# Side-chain swaps in an antibody Fv against ThiS

An aspartate sits in a loop just past a helix of the target, the bacterial sulfur carrier protein ThiS, and the starting antibody placed both a positive and a negative charge beside it. All structures and binding outcomes here are predictions, with no experimental measurements behind them.

Target: MMQITVNGTVTKIPENLSMTELLEQLDLLGKRLAVEVNAELVPRSRFDEHRLAVDDQVEIIHAVGGG

Starting Fv: VH: EVQLVQSGAEVKKPGASVKVSCKASGYPFQLFNMHWVRQAPGQGLEWIGGIQILDGEWIYRRKFQGRVTMTADTSTSTVYMELSSLRSEDTAVYYCARGLKNALDYWGQGTLVTVSS VL: DVQVTQSPSSLSASVGDRVTITCRSSQSTYDEYYDNKFSWYLHKPGKAPQLLIYEASTRASGVPDRFSGSGSGTDFTLTISSLQPEDFATYYCMQKDDDLLTFGQGTKVEIK

Here is the predicted structure of the unmutated complex.
């Protein structure tokens, strides 16, 4: 288990988790959203290969309502 | 091993409220949504609503809007469902269930709530 | 709201029979990541429901291969290729549309 922050909330995740897997567990995969990790955009085409790291600051921005 | 352990049976009078707990273990509690489903005697499964643990956001089936509240306590890995203004037709077994891949993959053992005068 | 109609409401069968249960929904739920947001559950009296099939056709872990799911769009089928004594139960389909979950009415499978 390692620690990250998602939308300001600290949470623990499995080692070597991909962005696709994170979004799927959160039930956000397939929704209209943008993802930033440490203030840098992660494009949808990279979700499968992007691995989360300790202390990553993940911001998930919904297309409607702003989160 | 994923486990969802619910609080014990409740007997309530019409007009009262009930709060059922669901304690999760064996997985990263904040990463998954929790859903509540009930089954009244002789009836099928009925989805009540769900809560996203990470941010506390919820969605309830319209018929329960205004009577149900779902909350989570991350320090105890416990989800709560409170149903108010109880009626006899709310008599049912209430289940918590974890969401994953657009399905409900693990279920609690169920909590019987009986509403009678 | 999505309506999910399950048929038959009950059936009787013998051990070894092939059993087919169908669900029809009022609309489909495709997106970029999921072909079908449709699942099947087994429920026995006194026990919690058990996930059998998700994404219309993928067996959940530990589910015997005699259970199979098929279909797409609005029409879905659960098949038990050779009914076993432990398979008599009530079966439910469920569709997720946006964030709303809707169950079919259930099919009670009884052994003759």
């Amino acid at each position: 288990m390692m620690q990250i922050t998602v939308n300001g909330t600290v949470t623990k995740i499995p080692e070597n988790l991909s962005m696709t897997e994170l979004l799927e567990q959160l039930d956000l995969l397939g929704k209209r959203l943008a993802v930033e990790v440490n203030a840098e955009l992660v494009p949808r085409s990279r979700f499968d290969e992007h691995r989360l790291a300790v202390d990553d600051q993940v911001e998930i921005i919904h297309a409607v309502g702003g989160g | 091993e994923v486990q969802l352990v619910q609080s014990g049976a409740e007997v309530k009078k019409p007009g009262a409220s009930v709060k059922v707990s669901c304690k999760a273990s064996g997985y990263p509690f904040q990463l998954f949504n929790m859903h509540w489903v009930r089954q009244a005697p002789g009836q099928g499964l009925e989805w009540i609503g769900g809560i996203q643990i990470l941010d506390g956001e919820w969605i309830y089936r319209r018929k329960f809007q205004g009577r149900v509240t779902m909350t989570a306590d991350t320090s105890t890995s416990t989800v709560y469902m409170e149903l108010s203004s109880l009626r006899s037709e709310d008599t049912a077994v209430y289940y918590c269930a974890r969401g994953l891949k657009n399905a409900l993959d693990y279920w609690g053992q169920g909590t019987l709530v009986t509403v009678s005068s | 709201d999505v309506q999910v109609t399950q048929s038959p409401s009950s059936l009787s069968a013998s051990v070894g029979d092939r059993v087919t249960i169908t669900c029809r929904s009022s609309q489909s739920t495709y997106d970029e990541y999921y072909d079908n947001k449709f699942s099947w559950y087994l429920h026995k009296p006194g026990k919690a429901p058990q996930l059998l099939i998700y994404e219309a056709s993928t067996r959940a872990s530990g589910v015997p291969d005699r259970f199979s799911g098929s279909g797409s769009g609005t029409d879905f089928t659960l098949t038990i290729s050779s009914l076993q004594p432990e398979d008599f139960a009530t079966y439910y389909c469920m569709q997720k549309d946006d964030d709303l979950l809707t169950f079919g009415q259930g099919t009670k499978v009884e052994i003759k």

Numbering runs sequentially along each chain rather than by an antibody scheme. Antibody residues are marked heavy or light, and unmarked ones belong to ThiS. Each variant was compared with the parent, the best design up to that point.

## Phenylalanine in place of heavy Pro28

This CDR-H1 swap was flagged for a predicted affinity gain. Proline had touched Met1 and Pro14, and phenylalanine kept both while reaching Lys12 and Ile13. The larger ring probably buried more nonpolar surface. This variant became the parent.

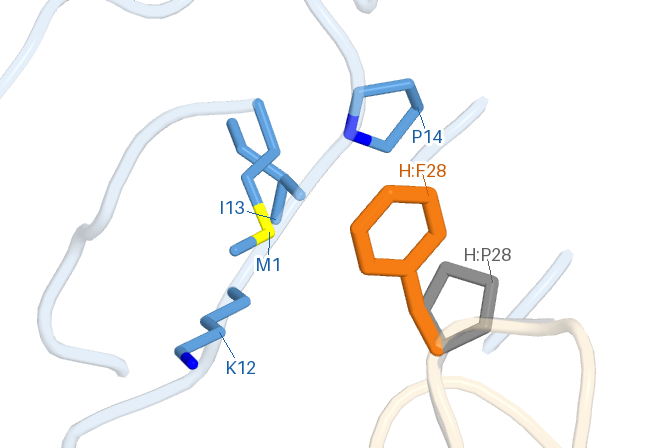
Phenylalanine (orange) in place of heavy Pro28 (gray), with target Met1, Lys12, Ile13 and Pro14 in blue. The close-ups each come from a single predicted structure, whose polar contacts are dashed; some don't hold up in repeat predictions, and the text doesn't count them.

## Glutamine in place of light Lys96

With glutamine here in CDR-L3, the modelled grip loosened sharply. Lysine had formed a salt bridge with the loop aspartate, Asp27, which a neutral amide cannot reproduce. That loss likely mattered, though the variant could not be placed reliably on ThiS.

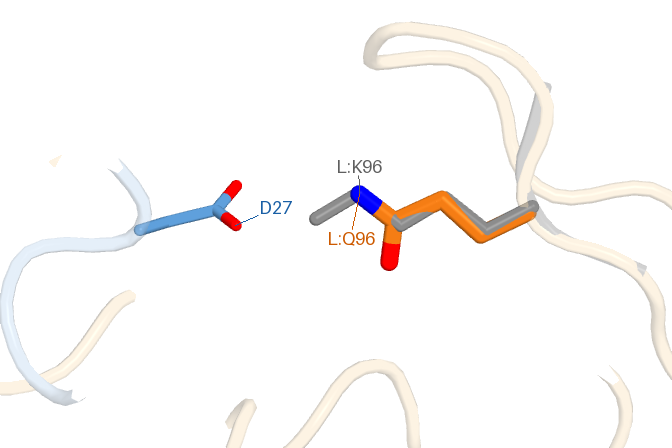
Glutamine in place of light Lys96, overlaid on the parent's pose beside target Asp27.

## Aspartate in place of heavy Lys101

Predicted engagement waned steeply with this CDR-H3 swap. Lysine had rested against Glu24, which already had light Glu55 nearby. Adding another carboxylate plausibly caused repulsion, but no dependable pose emerged to check that against.

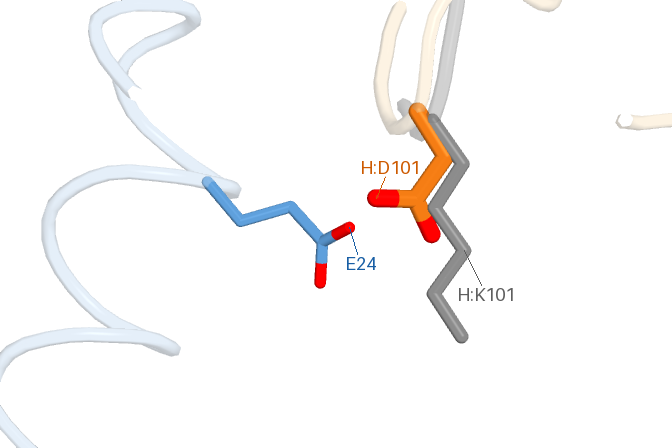
Aspartate in place of heavy Lys101, overlaid on the parent's pose beside target Glu24.

## Tyrosine in place of heavy Leu100

Swapping tyrosine into CDR-H3 left the Fv a stronger predicted binder. Leucine had contacted only Gln25, whereas tyrosine covered Glu24 too, and heavy Leu31 picked up Thr11. A broad ring with a polar tip may suit these long, polar helix side chains. The swap was carried forward.

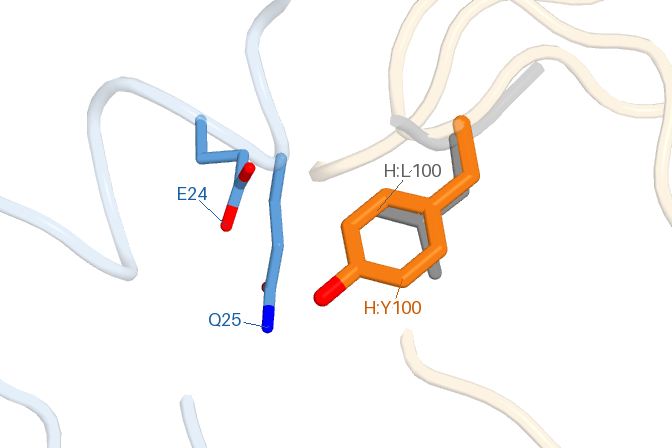
Tyrosine in place of heavy Leu100, with target Glu24 and Gln25.

## Tyrosine in place of light Glu32

This CDR-L1 swap registered as roughly neutral for predicted affinity. Glutamate had only grazed Arg44, while the new ring and neighboring light Tyr33 both settled against it. The added contact brought no clear benefit, so the parent stayed.

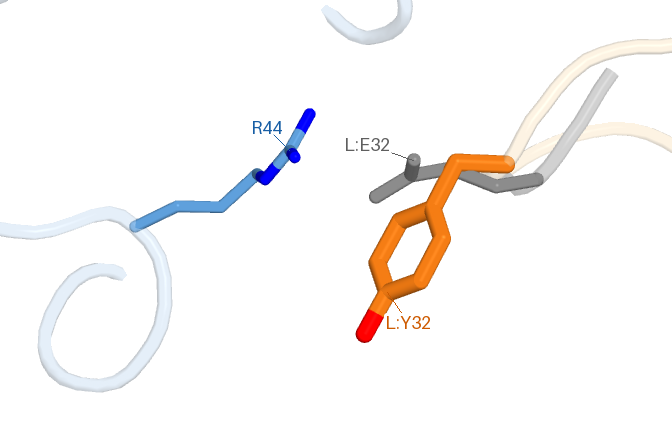
Tyrosine in place of light Glu32, with target Arg44.

## Valine in place of light Tyr34

The computed grip slackened greatly with valine at this CDR-L1 position. Tyrosine had hydrogen-bonded to Glu24 and leaned on Leu29. The variant's placement was uncertain, but valine has no hydroxyl and was presumably too short to span those residues.

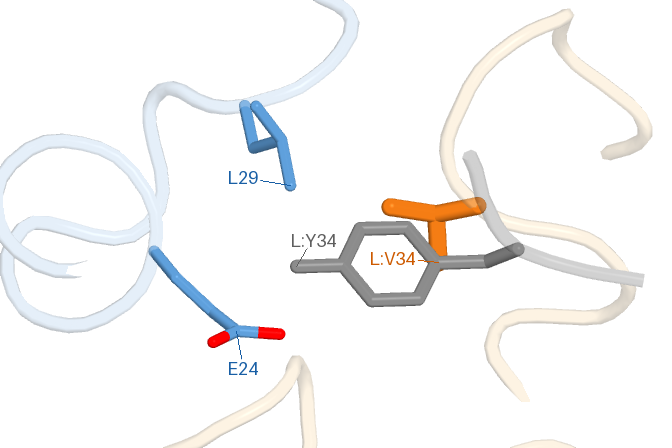
Valine in place of light Tyr34, with target Glu24 and Leu29.

## Lysine in place of light Tyr34

Modelled engagement also fell far with lysine, again without a trustworthy pose. In principle lysine could pair with Glu24, so the result suggested that charge and reach could not replace a rigid ring that held its hydroxyl there while covering Leu29.

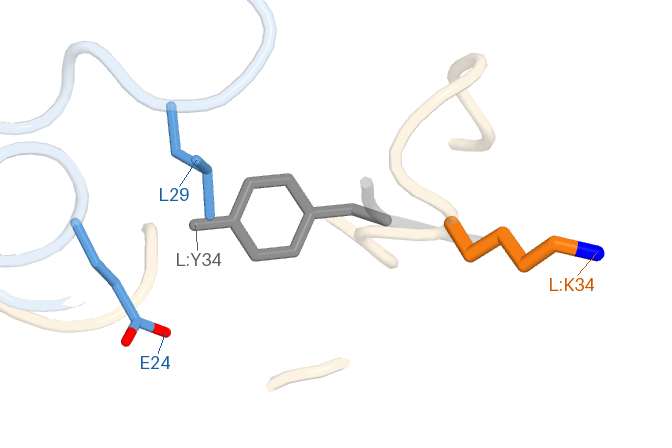
Lysine in place of light Tyr34, with target Glu24 and Leu29.

## Leucine in place of heavy Asp55

Putting leucine here in CDR-H2 made the Fv a stronger binder in the predictions. Aspartate had lacked a consistent partner, and leucine lay against Asn7. Hydrogen bonds appeared from heavy Gln30 to Thr11 and from heavy Asn33 to Asp27, while heavy Leu31 lost Thr11. The gain could have come from packing, those bonds or the removal of an unpaired charge. This variant became the parent.

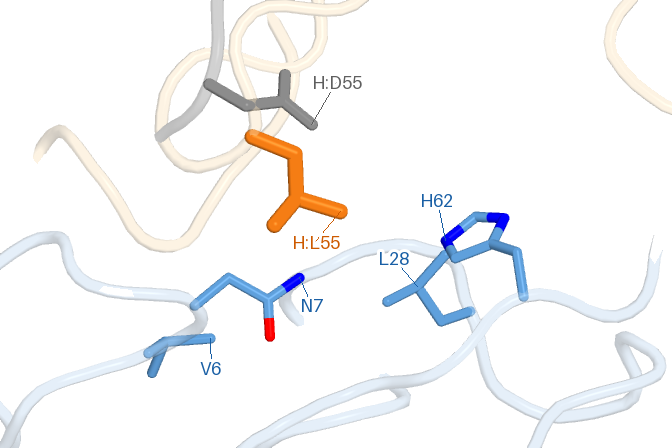
Leucine in place of heavy Asp55, with target Val6, Asn7, Leu28 and His62.

## Lysine in place of light Asp97

This CDR-L3 charge reversal was flagged as making little difference to predicted affinity. Neither side chain kept contact with ThiS. The like-charge encounter between light Glu55 and Glu24 disappeared without evident benefit, and the swap was not kept.

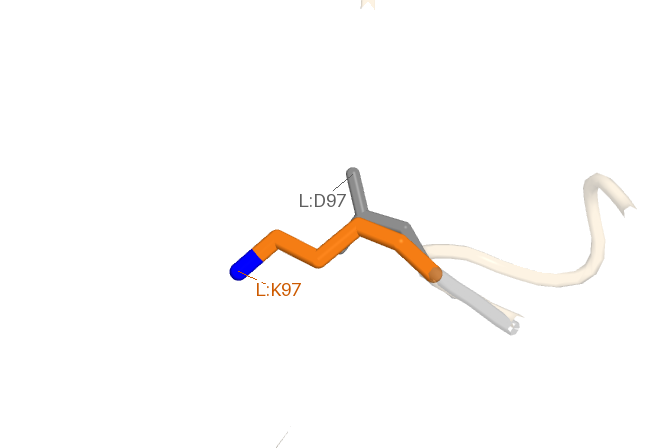
Lysine in place of light Asp97, with no target residue near enough to draw.

## Histidine in place of light Lys96

The histidine variant's predicted grip loosened. Histidine, mostly uncharged at neutral pH, reduced the Asp27 salt bridge to a hydrogen bond. Heavy Asn33 also lost Asp27, and light Tyr34 lost both its bond to Glu24 and its packing there, suggesting that lysine helped organize nearby contacts.

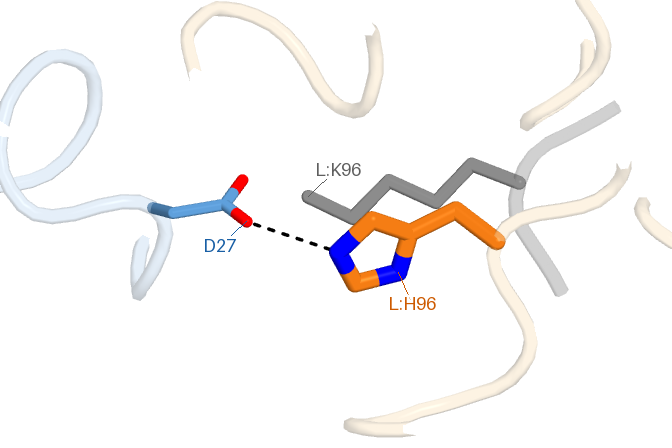
Histidine in place of light Lys96, with target Asp27.

## Tyrosine in place of heavy Phe28

Computed engagement persisted essentially unchanged with tyrosine. Both rings covered Met1, Lys12, Ile13 and Pro14, so the hydroxyl seemed to be tolerated without contributing. The parent kept phenylalanine.

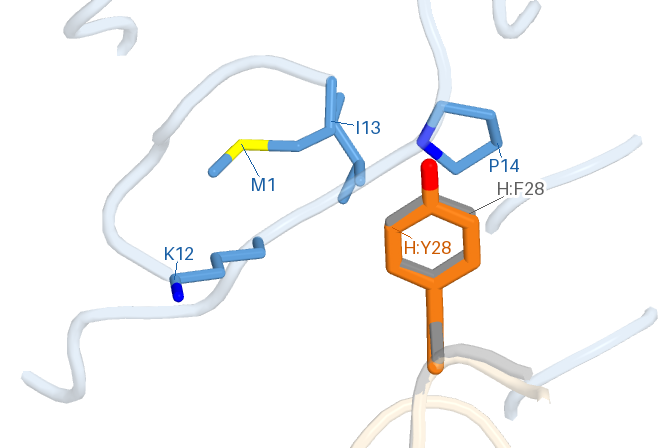
Tyrosine in place of heavy Phe28, with target Met1, Lys12, Ile13 and Pro14.

## Isoleucine in place of heavy Leu54

Swapping isoleucine into CDR-H2 left a weaker predicted binder. Both isomers touched Val6, Thr9, Thr11 and Leu26, so the local contacts did not explain the drop. Branching nearer the backbone may have shifted the fit, since heavy Tyr100 lost its contact with Glu24.

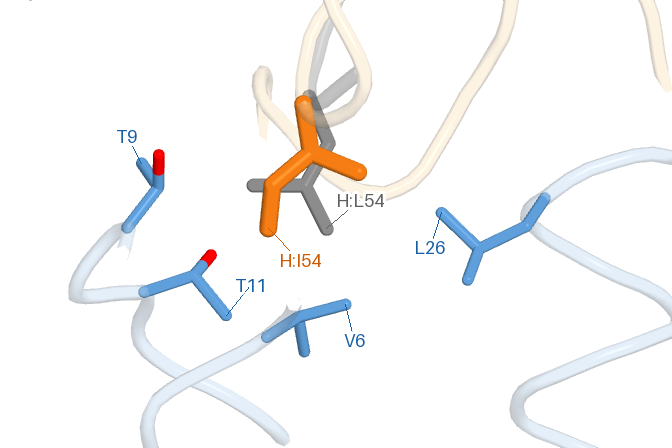
Isoleucine in place of heavy Leu54, with target Val6, Thr9, Thr11 and Leu26.

## Threonine in place of light Lys96

Threonine drew a flag for a predicted affinity loss. The short side chain gave up the Asp27 salt bridge and found no lasting partner. The hydrogen bonds from heavy Asn33 to Asp27 and light Tyr34 to Glu24 went too.

Meanwhile, the backbones of heavy Lys101 and heavy Asn102 bonded to Asp27, and light Glu55 no longer sat close to Glu24. This may have softened the loss relative to glutamine.

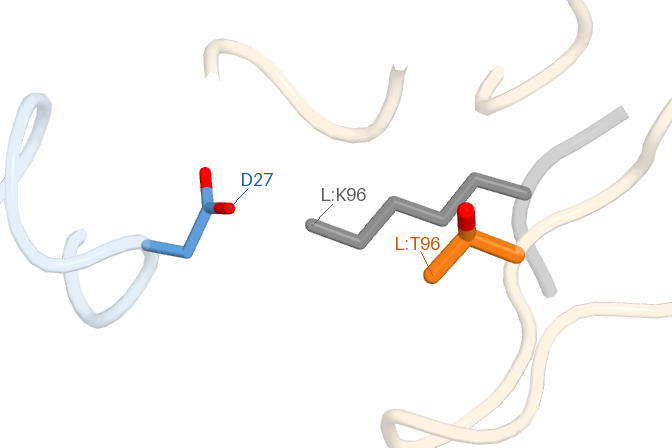
Threonine in place of light Lys96, with target Asp27.

## Tryptophan in place of light Glu32

The modelled grip neither tightened nor loosened appreciably with tryptophan. Unlike the marginal glutamate, it lay across Leu29, Gly30, Arg44 and Phe47 and hydrogen-bonded to the backbone of Gly30 and Lys31. Light Asp31 gained Gly30, while light Tyr33 gained Thr20 but lost Gly30 and its bond to Arg44. Gains and losses may have cancelled, and glutamate stayed.

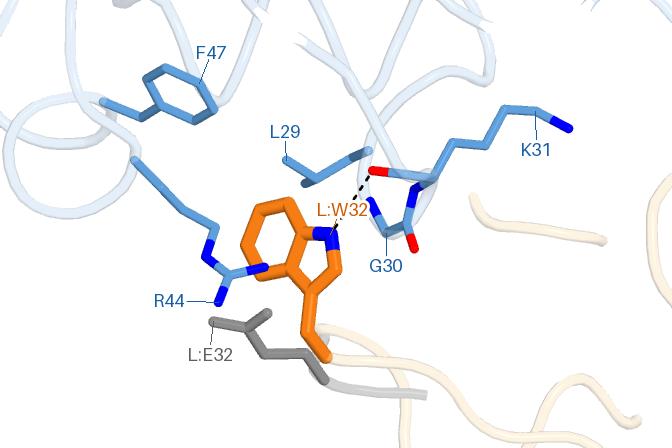
Tryptophan in place of light Glu32, with target Leu29, Gly30, Lys31, Arg44 and Phe47.

## Tryptophan in place of heavy Phe28

Predicted engagement dropped sharply with this swap. Tryptophan retained Met1 and Lys12 but lost Ile13 and Pro14. Heavy Gln30 left Thr11, and heavy Leu31 traded its backbone bond with Leu26 for one to Gln25. Heavy Glu57 and heavy Trp58 newly touched Val64 and Gly66, respectively, suggesting that an oversized ring had displaced the heavy chain.

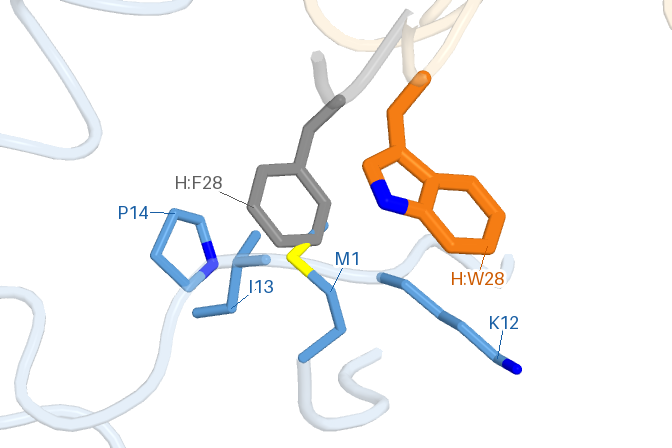
Tryptophan in place of heavy Phe28, with target Met1, Lys12, Ile13 and Pro14.

## Glutamine in place of heavy Leu54

Swapping in glutamine left a roughly equal predicted binder. It kept leucine's packing against Val6, Thr11 and Leu26 and added hydrogen bonds to Thr11 and the backbone of Val6 and Thr9. The bonds from heavy Gln30 to Thr11 and light Tyr33 to Arg44 vanished. Those losses, plus the cost of stripping water from an amide, may have offset the gains. Leucine was retained.

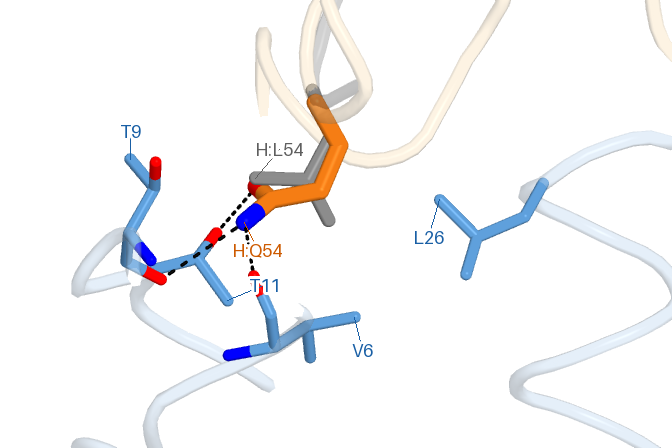
Glutamine in place of heavy Leu54, with target Val6, Thr9, Thr11 and Leu26.

## Tryptophan in place of heavy Leu31

This CDR-H1 swap was flagged for a large predicted affinity loss. Leucine had nestled against Ile13 and Gln25 with a main-chain bond to Leu26. Tryptophan lost that bond and spread onto Met1, Lys12 and Pro14, apparently crowding heavy Phe28 off Ile13 and Pro14. Heavy Gln30 lost its Thr11 bond, and heavy Glu57 and heavy Trp58 again met Val64 and Gly66, consistent with a shifted pose.

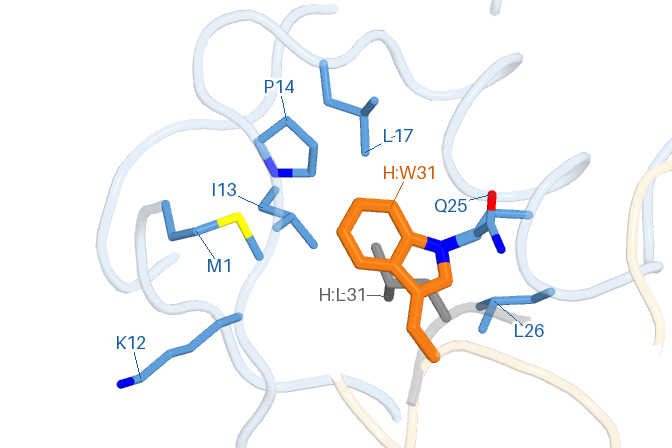
Tryptophan in place of heavy Leu31, with target Met1, Lys12, Ile13, Pro14, Leu17, Gln25 and Leu26.

## The resulting design

The best design carried phenylalanine in place of heavy Pro28, leucine in place of heavy Asp55 and tyrosine in place of heavy Leu100. Its predicted binding ranked far above the start's, and its interface was modelled with confidence.

Final Fv: VH: EVQLVQSGAEVKKPGASVKVSCKASGYFFQLFNMHWVRQAPGQGLEWIGGIQILLGEWIYRRKFQGRVTMTADTSTSTVYMELSSLRSEDTAVYYCARGYKNALDYWGQGTLVTVSS VL: DVQVTQSPSSLSASVGDRVTITCRSSQSTYDEYYDNKFSWYLHKPGKAPQLLIYEASTRASGVPDRFSGSGSGTDFTLTISSLQPEDFATYYCMQKDDDLLTFGQGTKVEIK

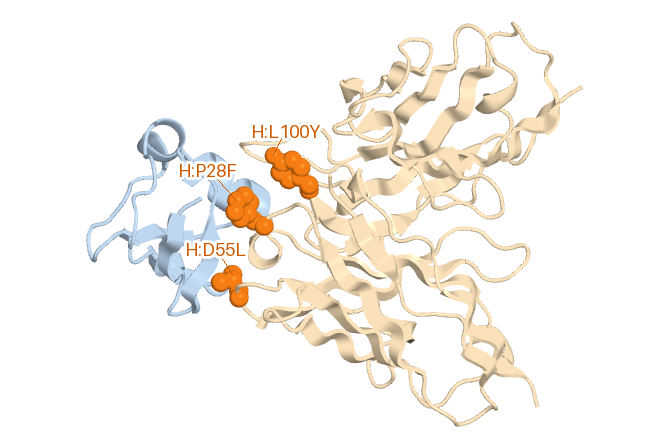
The final complex, with ThiS pale blue, the Fv pale orange and the side chains that differ from the start as orange spheres.

## What ThiS wants from a binder

Around the acidic Glu24 and Asp27, the predictions favored lysine at light 96 for its salt bridge, tyrosine at light 34 for its ring and hydroxyl, and lysine over aspartate at heavy 101. For packing, they favored phenylalanine or tyrosine at heavy 28, tyrosine at heavy 100, and leucine at heavy 31, 54 and 55, with glutamine about as good at heavy 54.

They disfavored tryptophan at heavy 28 or 31, isoleucine at heavy 54, added negative charge beside Glu24, and loss of the positive charge at Asp27. Aromatics at light 32 and lysine at light 97 made little difference. Overall, the predictions favored added packing that left the backbone bond to Leu26 and the polar contacts with Glu24 and Asp27 intact, although extra contact alone did not guarantee a gain.